# Computed binding of minibinder mutants to an archaeal lipoate–protein ligase

The target is lipoate–protein ligase from a Candidatus Diapherotrites archaeon, and the chain shown may be only one domain of it. Enzymes of this family attach lipoate to proteins.

Target sequence: MYKIPQGKLVKIELDFDPKGKLIEAVKVTGDFFIYPEDSIRMIENRFMGLPLDKKFMAESLSGFLAENEIQVFGFSPEDLAHAILMAAGMEK

The site is a strand-rich face of the target. F33, Y35 and F73 offer aromatic surface, K8 and K11 carry positive charge, and D31 and E37 carry negative charge. Exposed strand backbone offers further hydrogen bonds.

The binder is a 67-residue minibinder.

Starting sequence: SRRAEAERRLAPILDPDEVRFLLELLRRSGDPDRIYRGNASPRPGETPAQSAARNERALEILREAAQ

In silico complex, binder last:
């Protein structure tokens, strides 16, 4: 569980390839709102196959949100990327 | 107004920035039935069940305000 700078909590369940450092699955839960509602699953699916690299993940999500007109309150793409790296044991 | 009433009803159960986000979403023709809420973090002294109930009440208030 990770508390983001805006005071919201995000919990990450992460599966990744430890050799290649590639995301295999991510589940995001926490104290946020997302519109439209199916977008949370789209976001989780967007991370599949991405490298565990903070900048790459944040930029990928940022573009994805804009392309799909997804509105999120409670975390930024950078917050989520940081939380994912923490779940992977790669950041504190 | 309906917005002022919704704001009044939401203020005790959501943070002011959450209220602003949700009401702005409704103003831009957002459908409150299409809002996803993750598992809310409990407030001090709140159980997880109380936290979930608070968030469901908030969404209910938004649905009523949209009608």
């Amino acid at each position: 569980m990770y508390k983001i700078p805006q005071g919201k909590l995000v919990k990450i369940e992460l599966d990744f390839d430890p050799k290649g450092k590639l995301i295999e699955a991510v589940k995001v839960t926490g104290d946020f709102f997302i519109y439209p509602e199916d977008s949370i699953r789209m976001i989780e699916n967007r991370f599949m196959g991405l490298p565990l690299d903070k900048k790459f993940m944040a930029e990928s999500l940022s573009g994805f949100l804009a392309e799909n007109e997804i509105q999120v309150f409670g975390f930024s793409p950078e917050d989520l990327a940081h939380a994912i790296l923490m779940a992977a044991g790669m950041e504190k | 107004s309906r917005r002022a009433e919704a704001e009044r009803r939401l203020a005790p159960i959501l943070d002011p920035d959450e209220v602003r986000f949700l009401l702005e979403l409704l103003r831009r023709s957002g459908d409150p039935d299409r809002i996803y809420r993750g598992n809310a973090s409990p407030r001090p002294g709140e159980t997880p069940a109380q936290s979930a109930a608070r968030n469901e009440r908030a969404l209910e208030i938004l649905r009523e305000a949209a009608q």

In the starting model, binder helix 2 lays F21, L22 and L25 against the target's aromatic residues, while D15 and E18 pair with target K8. The binder loop from R34 to N39 runs along target residues 30 to 37, largely through backbone hydrogen bonds. All structures and binding changes reported here are a model's predictions; none has been observed in an experiment.

## 1. L25F + R34Y

The predicted outcome of L25F + R34Y is a large loss of binding to the target, so the working design is unchanged. Binder L25, on helix 2, touches target Y35. Binder R34, in the following loop, forms a salt bridge and a backbone hydrogen bond with target E37. Neither new side chain is placed reliably, so the contacts cannot settle the cause. Tyrosine cannot replace arginine's positive charge beside E37, which may contribute.

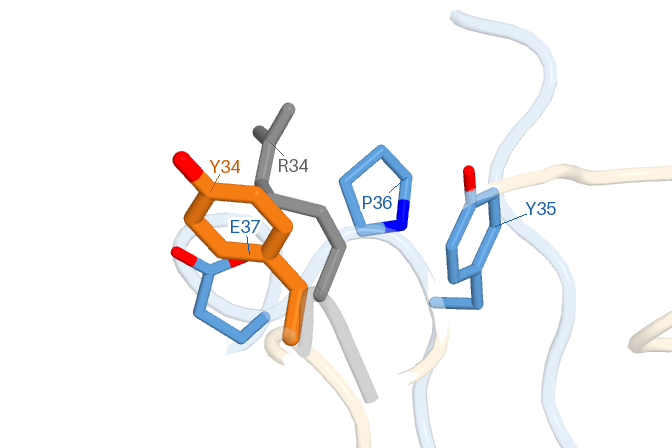
R34Y, with the mutant laid onto the earlier pose, near target Y35, P36 and E37; the old side chain is gray, the new one orange and the target blue. Dashes in these pictures mark polar contacts in a single prediction; the description keeps to bonds found in a majority of the models.

## 2. P42S

The P42S form of the binder is predicted to grip the target more tightly, and the substitution is carried forward. P42, in a binder loop, has no lasting target contact. S42 hydrogen-bonds through its side chain to the backbone of target G7, and also bonds to target D31, partly through its own backbone. Neighboring binder A40 gains a backbone hydrogen bond with target G30. A small polar residue probably suits this strand edge better than proline, which has no backbone NH to offer.

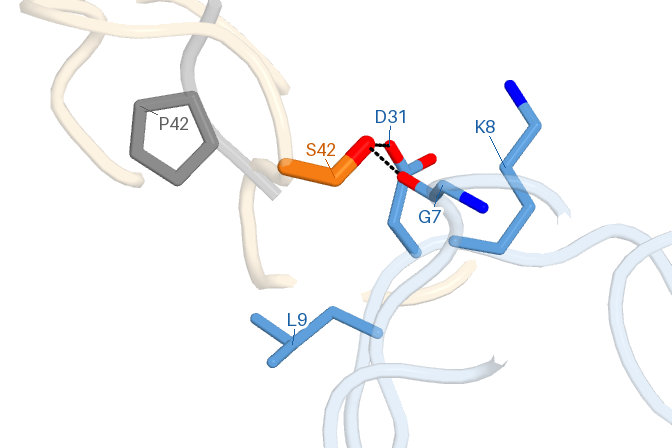
P42S, with the old binder laid onto the new pose, near target G7, K8, L9 and D31.

## 3. N55K

It is the N55K mutant whose binding is assessed here, and that binding is predicted to be much stronger than the working design's; K55 is carried forward. N55, on binder helix 3, rests against target F33. K55 keeps that contact and adds a salt bridge with target D31, while binder S42 also reaches the backbone of target L9. The likely reason is the new pairing of opposite charges.

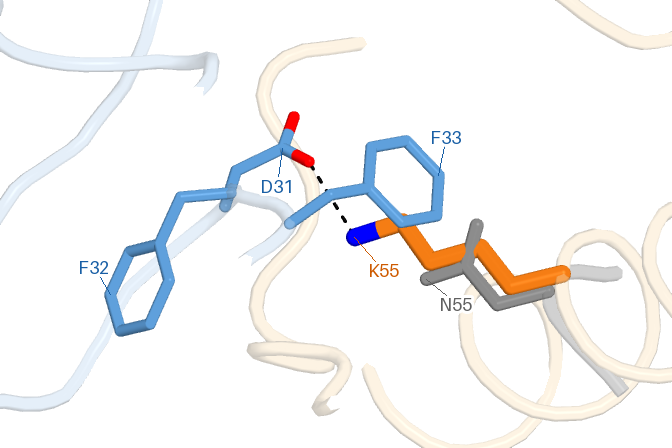
N55K near target D31, F32 and F33.

## 4. L25F + S42E

The predicted outcome of L25F + S42E is a large loss of binding to the target, and neither substitution is kept. F25 still touches target Y35. At position 42, however, the hydrogen bonds to target G7, L9 and D31 disappear, leaving E42 against L9 alone. The larger, charged side chain appears unable to reproduce serine's polar contacts, though the pairing leaves the share due to L25F unknown.

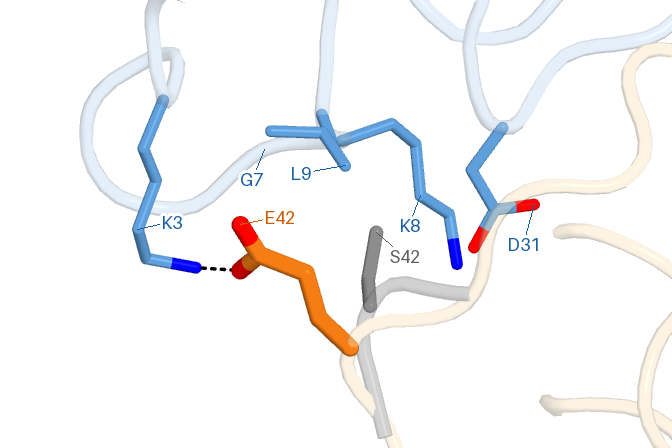
S42E near target K3, G7, K8, L9 and D31.

## 5. F21L

The F21L form of the binder is predicted to grip the target far less tightly, so F21 stays. From helix 2, F21 covers target F33, Q71, V72 and F73; L21 keeps only F73. Binder D17 and E18 also lose their contact with F73, while L14 and L22 gain minor compensating contacts. The smaller side chain, lacking an aromatic ring, probably leaves this patch poorly covered.

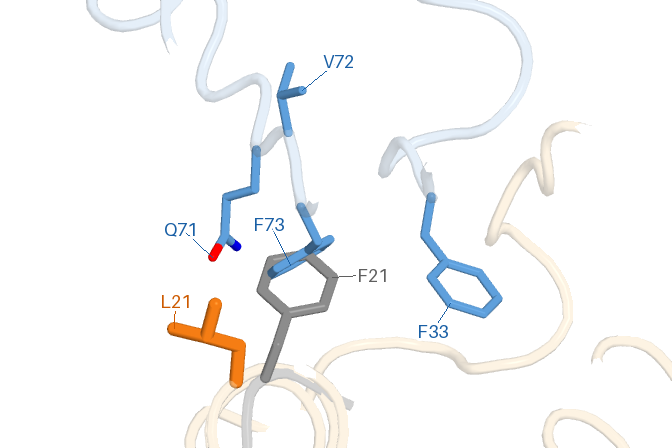
F21L near target F33, Q71, V72 and F73.

## 6. S42D + P48D

It is the S42D + P48D mutant whose binding is assessed here, and that binding is predicted to be weaker than the working design's, which stands. D42 gains a salt bridge with target K3 and keeps the backbone hydrogen bond to target D31, but loses the side-chain bonds to G7 and L9. It also places negative charge near D31, a plausible source of repulsion. Position 48, on helix 3, has no lasting target contact before or after.

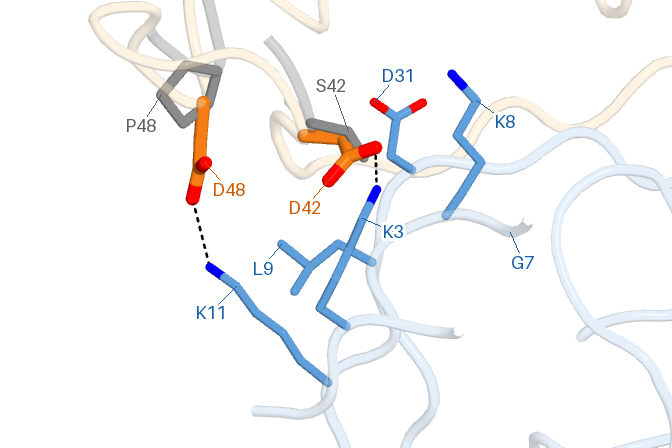
S42D + P48D near target K3, G7, K8, L9, K11 and D31.

## 7. L14H

The predicted outcome of L14H is a large loss of binding to the target, and L14 is retained. This loop residue, just ahead of helix 2, makes only marginal contact with target F33. The model does not place H14 dependably, so the contacts do not explain the size of the loss. Histidine is more polar than leucine, which may suit a greasy neighborhood poorly.

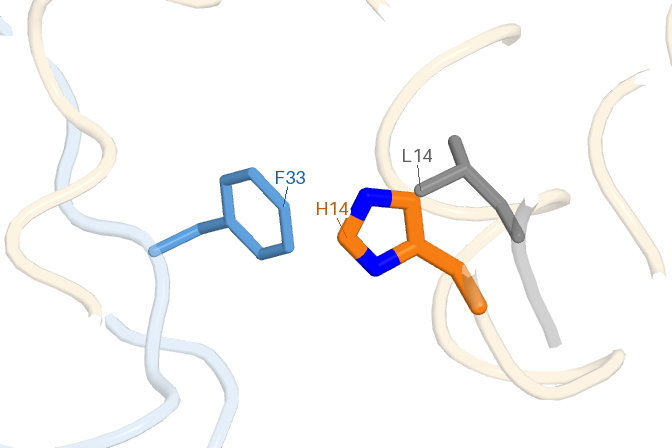
L14H near target F33.

## 8. D17E

The D17E form of the binder is predicted to grip the target about as tightly as before, and the working design keeps D17. Residue 17 sits on helix 2 against target F73, and both side chains make that contact. Glutamate is slightly longer but carries the same charge, which fits the absence of a clear effect.

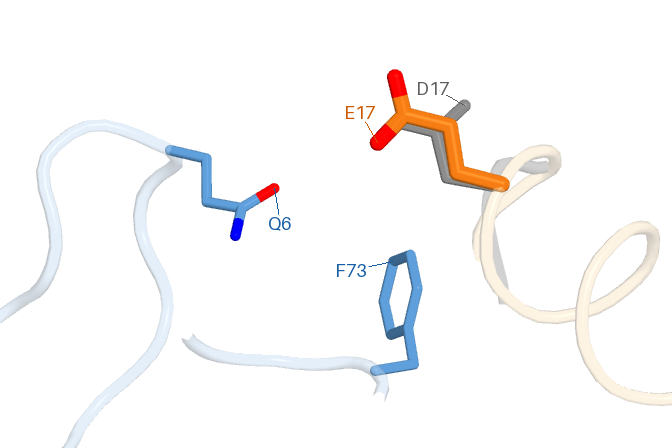
D17E near target Q6 and F73.

## 9. S42I

It is the S42I mutant whose binding is assessed here, and that binding is predicted to be far weaker than the working design's, so S42 remains. I42 still touches target K8 and L9, but every hydrogen bond that S42 makes to target G7, L9 and D31 is gone. Isoleucine's side chain cannot hydrogen-bond, and its greasy contacts apparently do not make up for that.

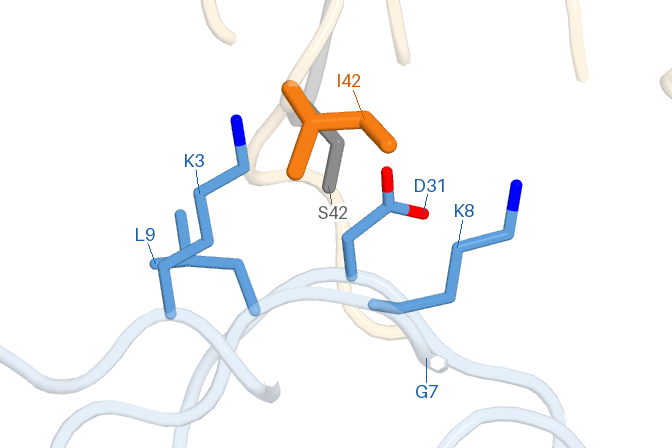
S42I near target K3, G7, K8, L9 and D31.

## 10. A40Q

The predicted outcome of A40Q is no real change in binding to the target, and A40 stays in the working design. A40 lies in a binder loop and shares a backbone hydrogen bond with target G30. Q40 keeps that bond and extends over target L9, but finds no polar partner for its side chain, which may be why the extra reach gains nothing.

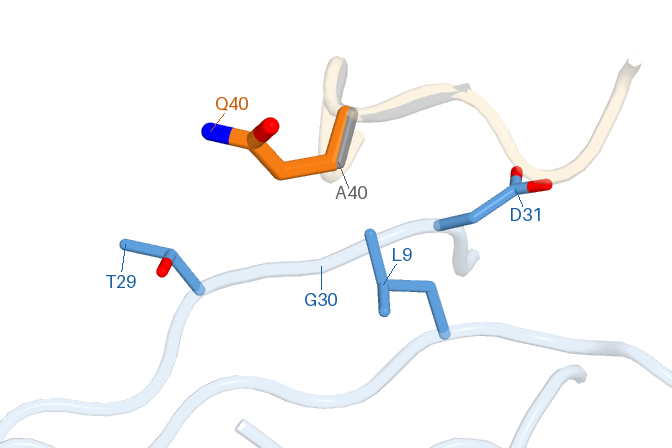
A40Q near target L9, T29, G30 and D31.

## 11. F21Y + R34K

The F21Y + R34K form of the binder is predicted to grip the target far less tightly, and neither substitution is kept. Y21 gains a hydrogen bond to the backbone of target Q71 but no longer touches V72. K34 keeps its backbone bond with target E37 but loses the salt bridge, despite its positive charge. Either change could contribute, and the pair does not separate them.

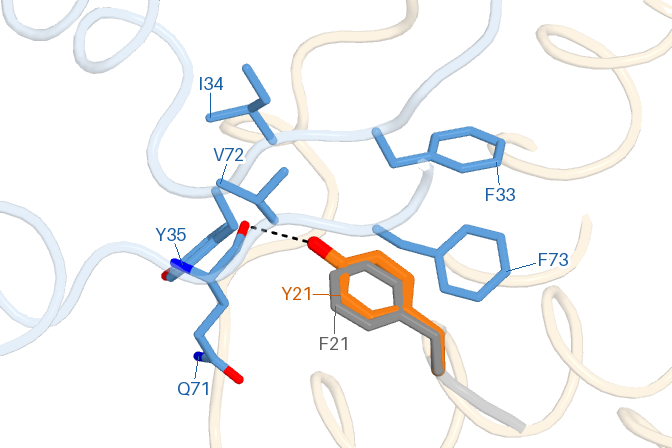
F21Y near target F33, I34, Y35, Q71, V72 and F73.

## 12. R37H + A40E

It is the R37H + A40E mutant whose binding is assessed here, and that binding is predicted to be stronger than the working design's; both substitutions are carried forward. Loop residue 37 touches target F33 as either arginine or histidine. E40 keeps the backbone bond with target G30, covers L9 and forms a salt bridge with K11. Since the uncharged A40Q brings no gain, this charge pairing is a likely contributor, though R37H is not tested alone.

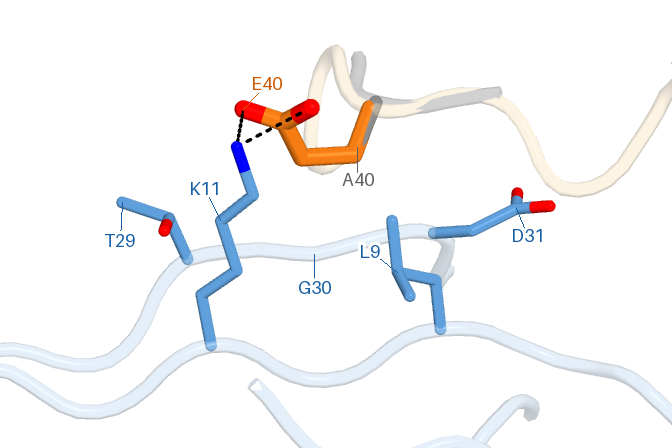
A40E near target L9, K11, T29, G30 and D31.

## 13. G38M

The predicted outcome of G38M is a loss of binding to the target, so G38 stays. This loop glycine shares a backbone hydrogen bond with target F32, and M38 retains it. The new side chain also touches target T29, G30, F32 and I40, but binder F21 loses F33, and binder Y36 loses F32 and I40. The added bulk probably disturbs neighbors that already fit.

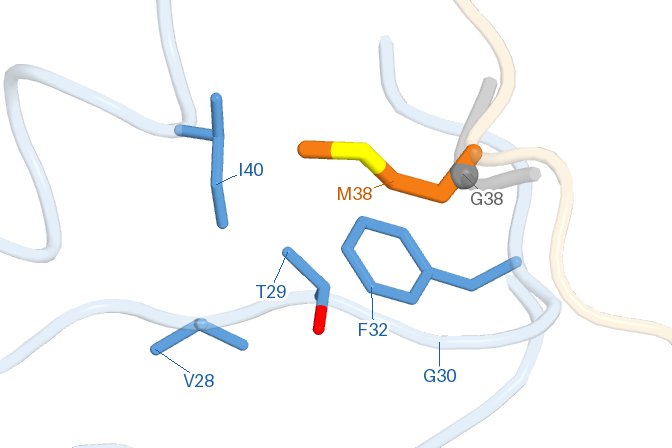
G38M near target V28, T29, G30, F32 and I40.

## 14. S51A

The S51A form of the binder is predicted to grip the target just as tightly, and the working design is unchanged. Residue 51, on helix 3, has no lasting target contact as serine or alanine. Binder L59 gains contact with target F33, without a clear benefit. A small change away from the interface would be expected to matter little.

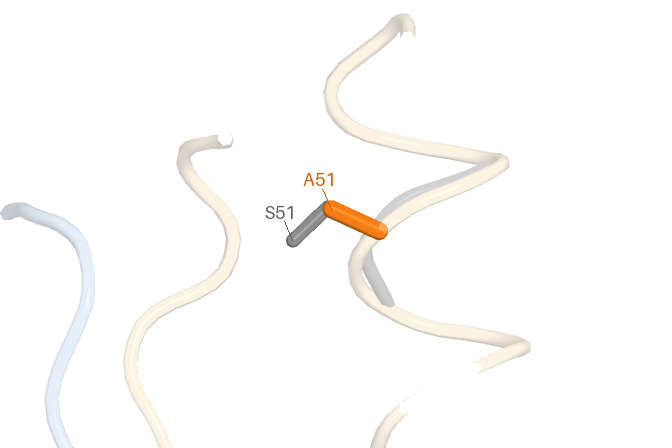
S51A, with no target residue close enough to be drawn.

## 15. G30L + Y36V

It is the G30L + Y36V mutant whose binding is assessed here, and that binding is predicted to be stronger than the working design's; both substitutions are carried forward. Binder G30, in the loop after helix 2, touches nothing lasting, whereas L30 lies against target Y35. V36 keeps the backbone bond with target I34 and contact with E37, but gives up F32 and I40. New greasy contact at Y35 may help, but the two effects are not separated.

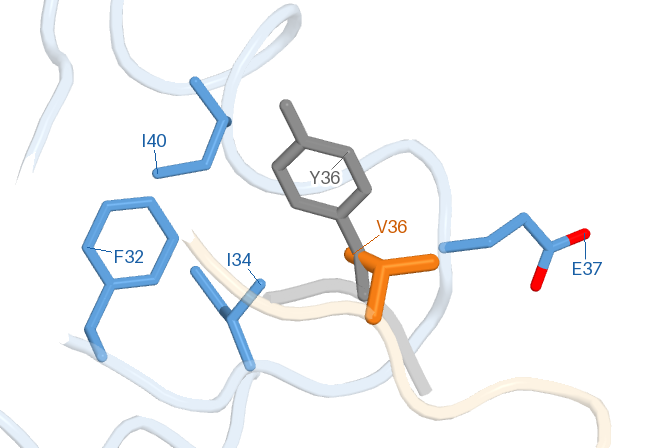
Y36V near target F32, I34, E37 and I40.

## 16. F21L

The predicted outcome of F21L, now in the updated background, is a loss of binding to the target, and F21 is kept. L21 again retains only target F73, giving up F33, Q71 and V72. Binder L25 moves into contact with F73, while D17 and E18 lose it. As before, the smaller, non-aromatic side chain probably covers the patch less well.

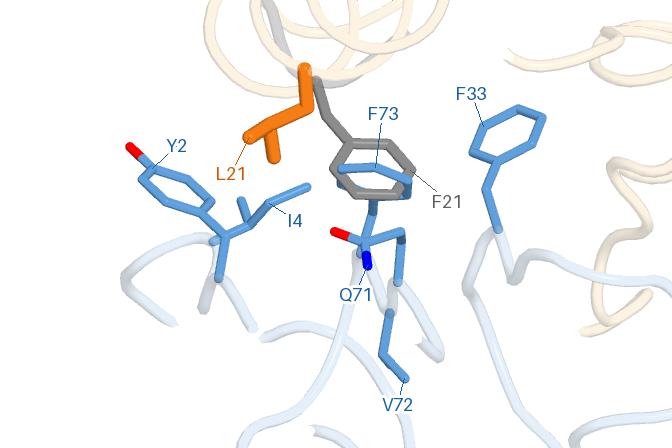
F21L near target Y2, I4, F33, Q71, V72 and F73.

## 17. E18A + H37A

The E18A + H37A form of the binder is predicted to grip the target about as tightly, and neither substitution is adopted. A18 loses the salt bridge with target K8 but also removes negative charge from near target D31, so the two effects may offset. A37 still touches target F33, as H37 does.

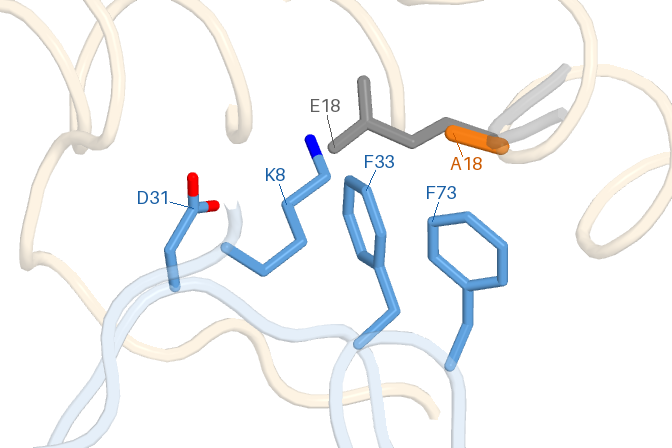
E18A near target K8, D31, F33 and F73.

## 18. R28M + R34E

It is the R28M + R34E mutant whose binding is assessed here, and that binding is predicted to be on par with the working design's, which stands. M28, on helix 2, loses a hydrogen bond to target Q71. E34 exchanges the salt bridge with target E37 for a like charge nearby, yet keeps the backbone bond and adds a side-chain bond to E37's backbone. That new bond may offset some of the cost.

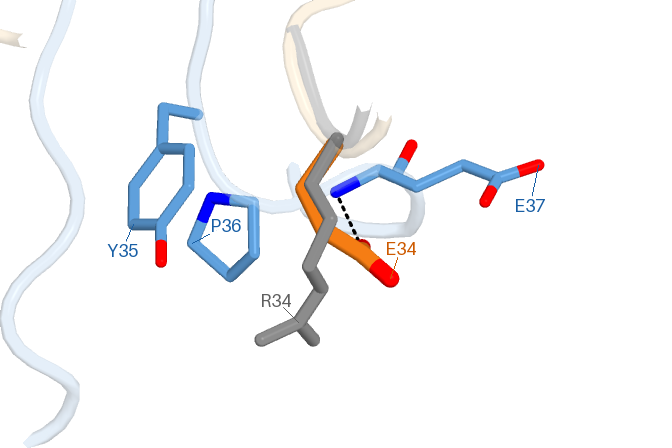
R34E near target Y35, P36 and E37.

## 19. F21V + G38I

The predicted outcome of F21V + G38I is a large loss of binding to the target, and neither substitution is kept. Neither new side chain has a dependable position, so the contacts cannot explain the result. V21 is smaller than phenylalanine and lacks its ring, while I38 adds bulk where glycine sits; either may contribute.

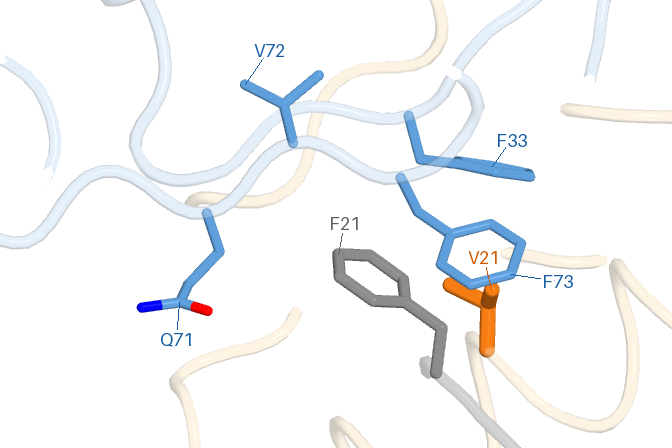
F21V near target F33, Q71, V72 and F73.

## Final design

The best design overall is the one reached with G30L + Y36V, which also carries P42S, N55K, R37H and A40E. Its predicted binding is much stronger than the starting design's, and its interface is modelled with confidence.

Final sequence: SRRAEAERRLAPILDPDEVRFLLELLRRSLDPDRIVHGNESSRPGETPAQSAARKERALEILREAAQ

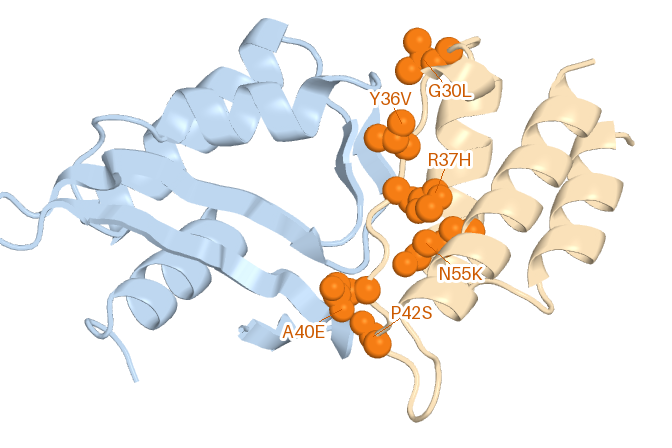
The whole final complex, with the target pale blue, the binder pale orange and the side chains that differ from the start shown as orange spheres.

## What this target wants from a binder

The predictions favor a large aromatic side chain at binder position 21, over target F33, Q71, V72 and F73. Leucine is worse there in two backgrounds; tyrosine and valine also accompany losses, but only in pairs. Leucine at 14 is favored over histidine.

Position 42 calls for a small polar residue that can hydrogen-bond along target G7, L9 and D31. Serine is favored over proline and isoleucine, while aspartate and glutamate fare poorly in combinations. Lysine at 55 suits target D31, and glutamate at 40 probably suits K11, although its gain arrives together with R37H. Glycine at 38 is best left alone: methionine is unfavorable, and isoleucine appears in a failed pair.

Other positions are more forgiving or less certain. D17E and S51A change little, as does the pair E18A + H37A. Leucine at 30 and valine at 36 are favored together, not individually proven. Position 34 is ambiguous, since its tyrosine and lysine forms occur in poor pairs but its glutamate form in a neutral one; L25F likewise appears only in losing pairs.

Overall, the predictions favor aromatic cover over the F33 and F73 patch, charges opposite to those of D31 and K11, and intact backbone hydrogen bonding along the strands. They disfavor bulk at glycine 38 and the loss of serine's polar contacts at 42.